Designing a minibinder against Peptidase E

How does a small helical protein cover a surface where greasy and charged groups lie side by side? This site on Peptidase E from Flavobacteriaceae mixes valines and phenylalanines, which favor burial, with aspartates and basic residues, which need water or a polar partner.

Target sequence: MKKYIILLLILPLMSFGIYHKFYVSVTDVNYAEEDQAIQVISRYFIDDMEKLFKERYGINAALKTKKELKKIDFYIEKYLHDKFIISIDGEEVEWNFIGKEYDVDVMKCYLEIPKVKLKRIESIGIQSSVLFDIYPEQQNVVHITAGERKKSFMLIKQNDKAMLKL

Starting 80-residue binder: HSKMSRKEVREFFKENPELLRAILNDPKVQKALEESDAKALAEAIIEVMKENGYDVDAPNFDIDNVALFIVAIYRKRQKQ

Every structure and every verdict on binding here comes from prediction, not measurement. Each round makes one mutation in the binder and compares it with the reference, the best design so far.

Problem 1. Binder I73, in helix 5, has no lasting contact with the target. Does the I73V variant gain or lose predicted affinity?

Solution. Neither; predicted affinity is about unchanged, and the starting design remains the reference. Valine makes no lasting contact either. A salt bridge between binder K79 and target D47 disappears at no evident cost.

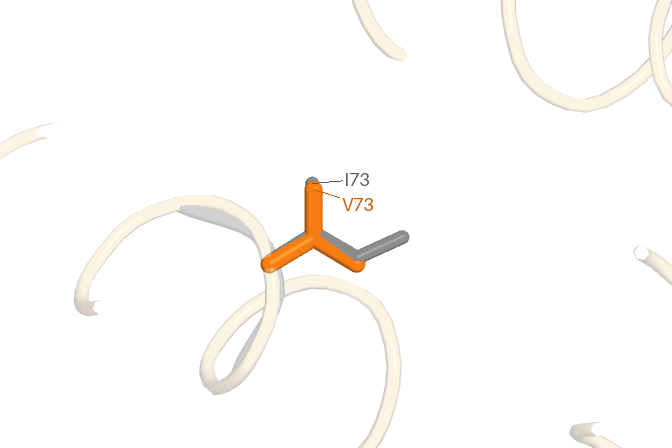
I73V, with the old side chain gray and the new one orange; target residues, blue in these close-ups, are too distant to appear here. These views use one predicted model apiece and draw its polar contacts as dashes; a bond that most other predictions lack is treated as absent in the text.

Problem 2. Binder S5, in a loop, only grazes target D103. What would you expect S5E to do to the strength of binding, if anything?

Solution. Probably nothing, by the prediction, so S5 stays. The glutamate forms salt bridges with target R43 and K108, but it sits near the like-charged D103, and binder D62 loses its own bridge to R43. These changes may cancel.

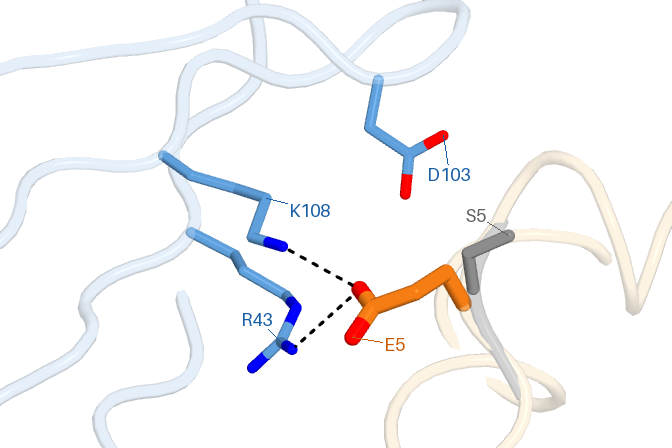
S5E with target R43, D103 and K108.

Problem 3. Binder R10, in helix 1, rests against target V104. If the reference acquires R10E, which way does modelled binding move?

Solution. Upward, most likely, and R10E is carried forward. The glutamate hardly reaches V104, while binder R75 and K79 now lie near the like-charged target K21. These contacts do not explain the improvement.

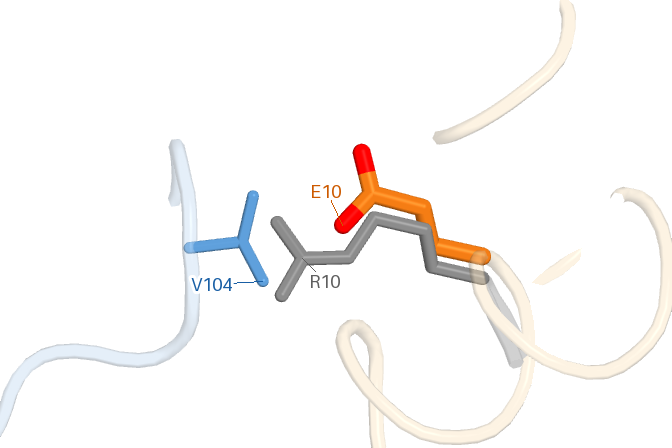
R10E with target V104.

Problem 4. Binder R6, in helix 1, lies against target D103 and V104, forms a salt bridge with D105 and makes a backbone hydrogen bond to D103. Can R6L be regarded as beneficial for engaging the target?

Solution. Yes, it is predicted to help, and it joins R10E in the reference. Leucine keeps the hydrogen bond and both packing contacts, and adds target V106. Target D105 finds a new salt bridge with binder K76 and also meets binder A72. A nonpolar side chain probably suits the two valines, while the aspartate still has a partner for its charge.

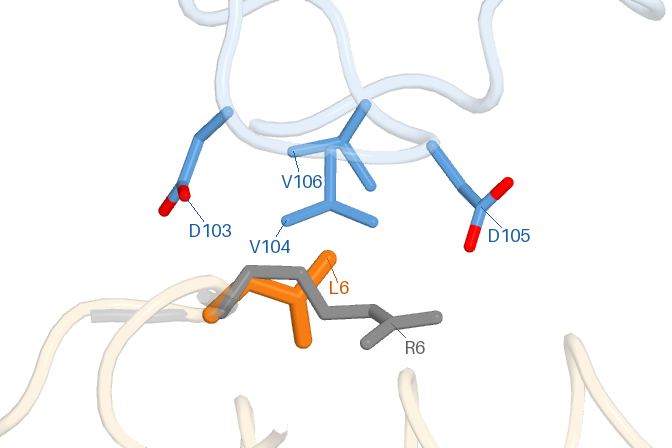
R6L with target D103, V104, D105 and V106.

Problem 5. Binder L6 now covers target D103, V104 and V106. Does the L6I variant gain or lose affinity in the model?

Solution. Neither; computed affinity holds about level, and leucine stays. Isoleucine makes the same contacts, which suggests that either branching pattern fits. Elsewhere, binder A38 loses its backbone hydrogen bond to target Q139.

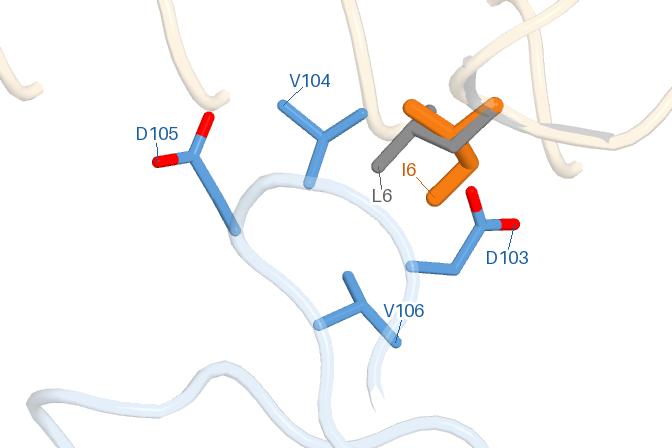
L6I with target D103, V104, D105 and V106.

Problem 6. Binder A72, in helix 5, sits against target D105. What effect, if any, would you expect from A72G?

Solution. Probably none; predicted binding is similar, and the reference keeps alanine. Glycine only brushes target F45 and D105, so the alanine's methyl group seems to contribute little.

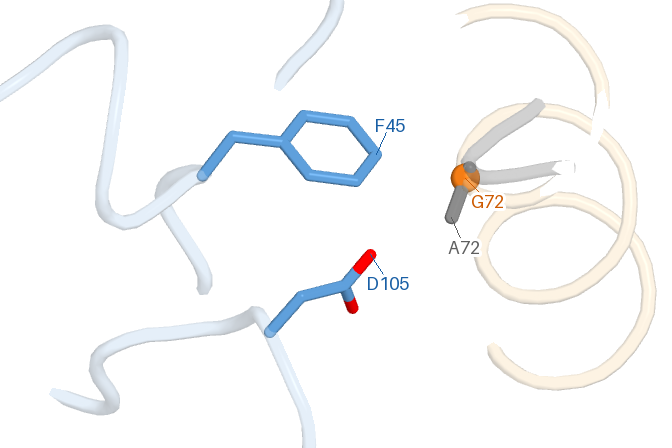
A72G with target F45 and D105.

Problem 7. Binder Q78, late in helix 5, skims target I18, Y19, H20 and K21. Suppose the reference acquires Q78M: where does binding go?

Solution. Probably nowhere; the prediction stays flat, and Q78 is retained. Methionine does settle against target Y19. Sulfur and aromatic rings often pair well, but this contact may be too peripheral to matter.

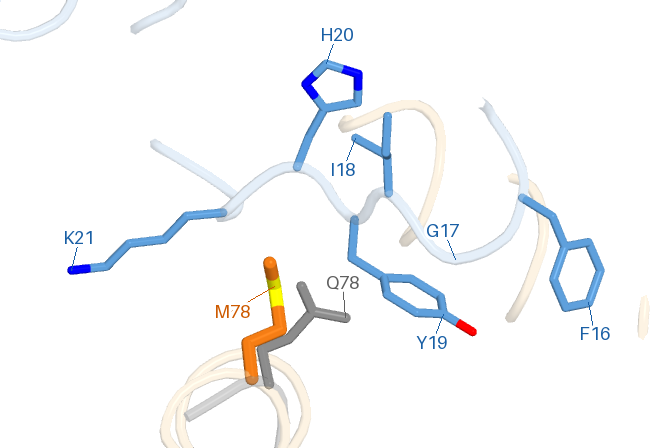
Q78M with target F16, G17, I18, Y19, H20 and K21.

Problem 8. Binder D37, in a loop, makes only glancing contact with target F22 and Q139. Can D37N be counted as beneficial?

Solution. No, it is predicted to be inconsequential, and the reference stands. Asparagine touches the same residues just as lightly, so the negative charge here appears neither to help nor to hinder.

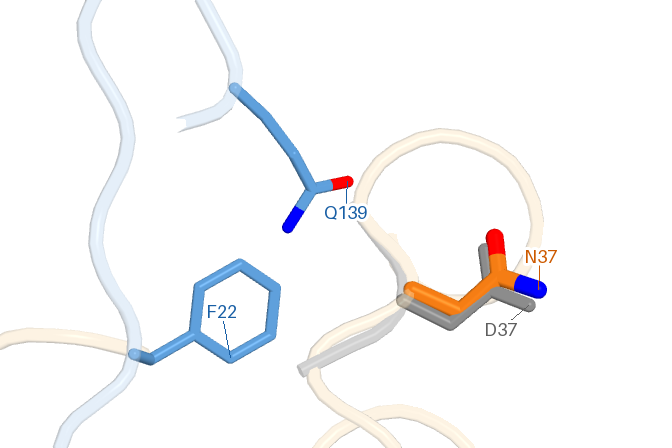
D37N with target F22 and Q139.

Problem 9. Binder D64, in helix 5, contacts target V26 and H143, hydrogen bonds to H143 and lies near the like-charged target D28. Does D64W raise or lower predicted affinity?

Solution. Neither; it comes out about the same, and D64 stays. Tryptophan preserves the packing and the hydrogen bond, reaches target V141 and removes the charge beside D28. Binder N65 also settles against target R43. The contacts look richer, and they do not explain why no gain follows.

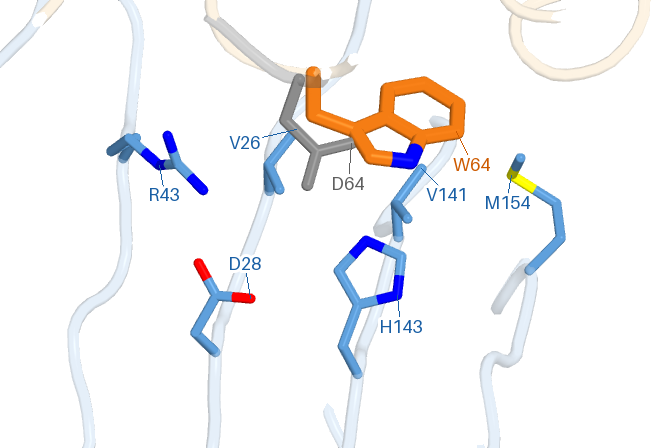
D64W with target V26, D28, R43, V141, H143 and M154.

Problem 10. Binder E34, in helix 3, scarcely meets target H20. What should E34A do to the strength of binding, if anything?

Solution. Probably nothing, according to the model, and the mutation is set aside. Alanine has no persistent target contact, and the glutamate apparently has little to give up.

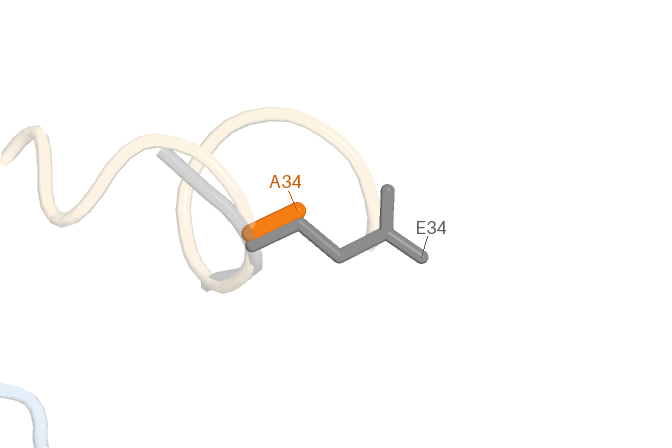
E34A, with no target residue near enough to draw.

Problem 11. Binder A32, also in helix 3, lightly touches target F22. With A32W added to the reference, which direction would binding take?

Solution. Most likely neither; modelled binding stays level, and alanine remains. Despite its size, tryptophan still only grazes F22, perhaps because this position does not point it into the interface.

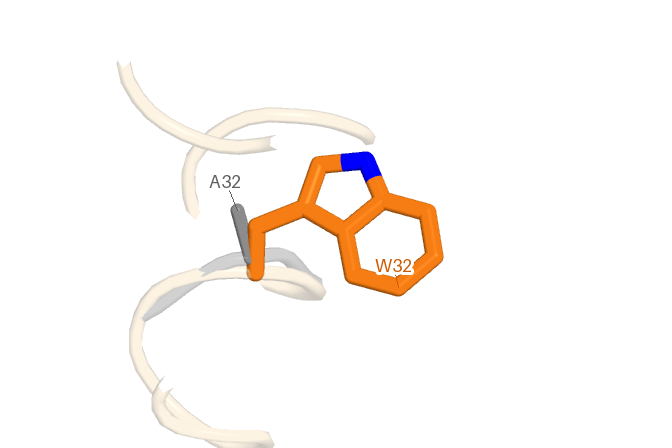
A32W, with no target residue within drawing range.

Problem 12. Binder D64 still lies against target V26 and H143, hydrogen bonded to the histidine and close to target D28. Is D64Y beneficial for engaging the target?

Solution. No, it is predicted to be severely detrimental, and aspartate is kept. The variant cannot be placed reliably on the target, so there are no new contacts to interpret. Neither bulk nor loss of charge is a sufficient reason, since tryptophan is tolerated here. Tyrosine's particular shape or hydroxyl group might fit poorly, but that is a guess.

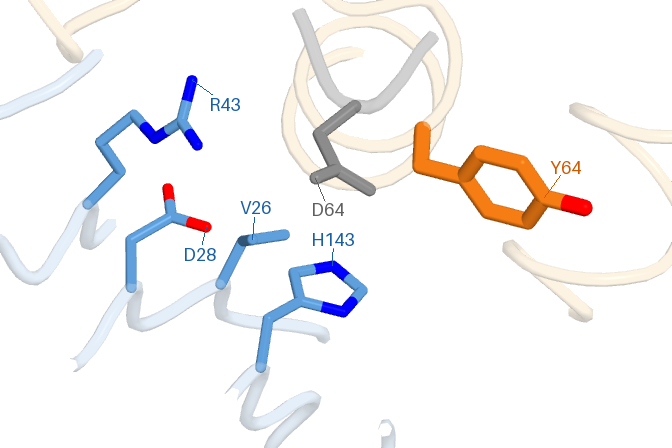
D64Y laid onto the reference's pose, with target V26, D28, R43 and H143.

Problem 13. Binder S36, in a loop, leans on target F22 and makes a backbone hydrogen bond to target Q139. Does the S36T variant gain or lose computed affinity?

Solution. Neither to any clear degree, so serine stays. Threonine keeps both interactions and adds contact with target H20. There seems to be room for its extra methyl group, but little reward.

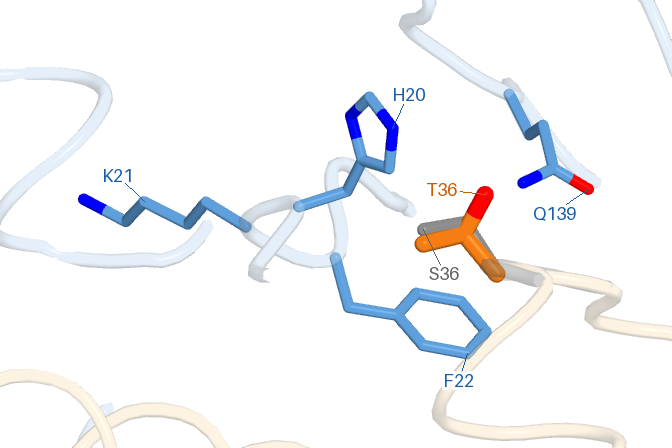
S36T with target H20, K21, F22 and Q139.

Problem 14. Binder L68, in helix 5, nestles against V26, R43 and F45 on the target's strands. What would you expect L68H to do to binding?

Solution. Probably weaken it greatly; the predicted loss is large, and leucine stays. Histidine keeps F45 and reaches target V106 but loses V26 and R43. Binder A72 and K76 also lose their hold on target D105, and binder K79 is no longer near target K21. A flat, polar ring is likely a poor substitute for leucine on this largely nonpolar patch.

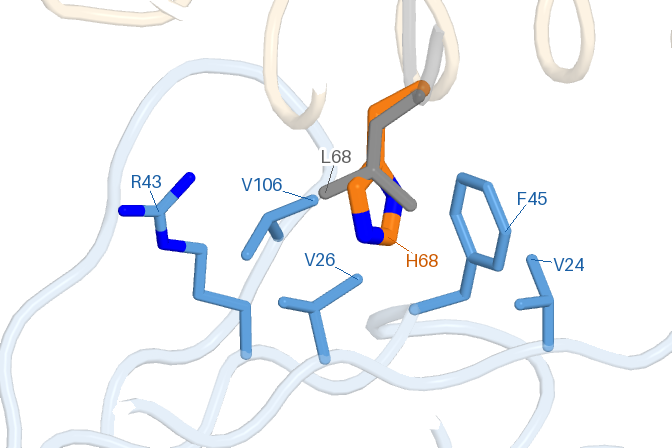
L68H with target V24, V26, R43, F45 and V106.

Problem 15. Binder L68 spans target V26, R43 and F45 as before. If the reference acquires L68V, which way does binding move?

Solution. Downward, by the prediction, and the reference is unchanged. Valine holds only F45, and binder A38 loses its backbone hydrogen bond to target Q139. Valine is nonpolar but shorter than leucine. Both replacements at this position lose V26 and R43, which suggests that reaching across the patch matters.

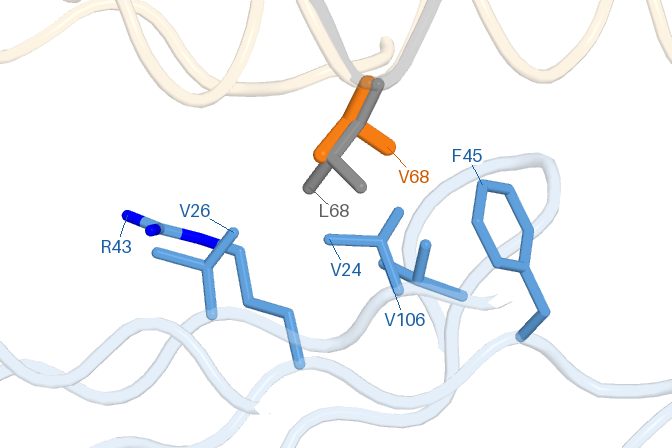
L68V with target V24, V26, R43, F45 and V106.

The best design overall is the reference from round 4, carrying R6L and R10E. It is predicted to bind far better than the start, and its interface is modelled with confidence.

Final sequence: HSKMSLKEVEEFFKENPELLRAILNDPKVQKALEESDAKALAEAIIEVMKENGYDVDAPNFDIDNVALFIVAIYRKRQKQ

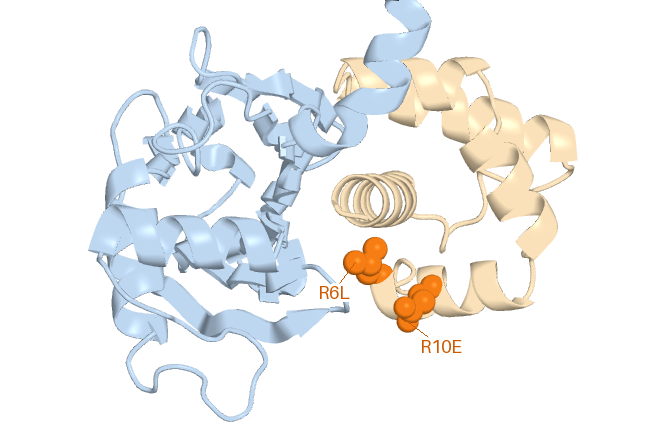
The final complex, with the target pale blue, the binder pale orange and the side chains from R6L and R10E as orange spheres.

What does this target want from a binder? The predictions favor aliphatic side chains at two binder positions. At 68, leucine spans target V26, R43 and F45. At 6, leucine or isoleucine covers target V104 and V106 while the backbone hydrogen bonds to D103. They also favor glutamate over arginine at binder position 10, for reasons the contacts leave open.

Around these positions, binder L33, S36, A38, L41, V71 and Y74 gather on target F22. Charged partners complete the modelled interface: binder D62 with target R43, binder R75 with target D47 and D48, binder K76 with target D105, and binder K79 with target D47. Most of these binder residues are never mutated here, so their individual worth is untested.

The predictions argue against histidine or the shorter valine at binder position 68, and against tyrosine at 64, where aspartate and tryptophan serve about equally. They show little return from the mutations tried at lightly touching positions, even when those add a contact.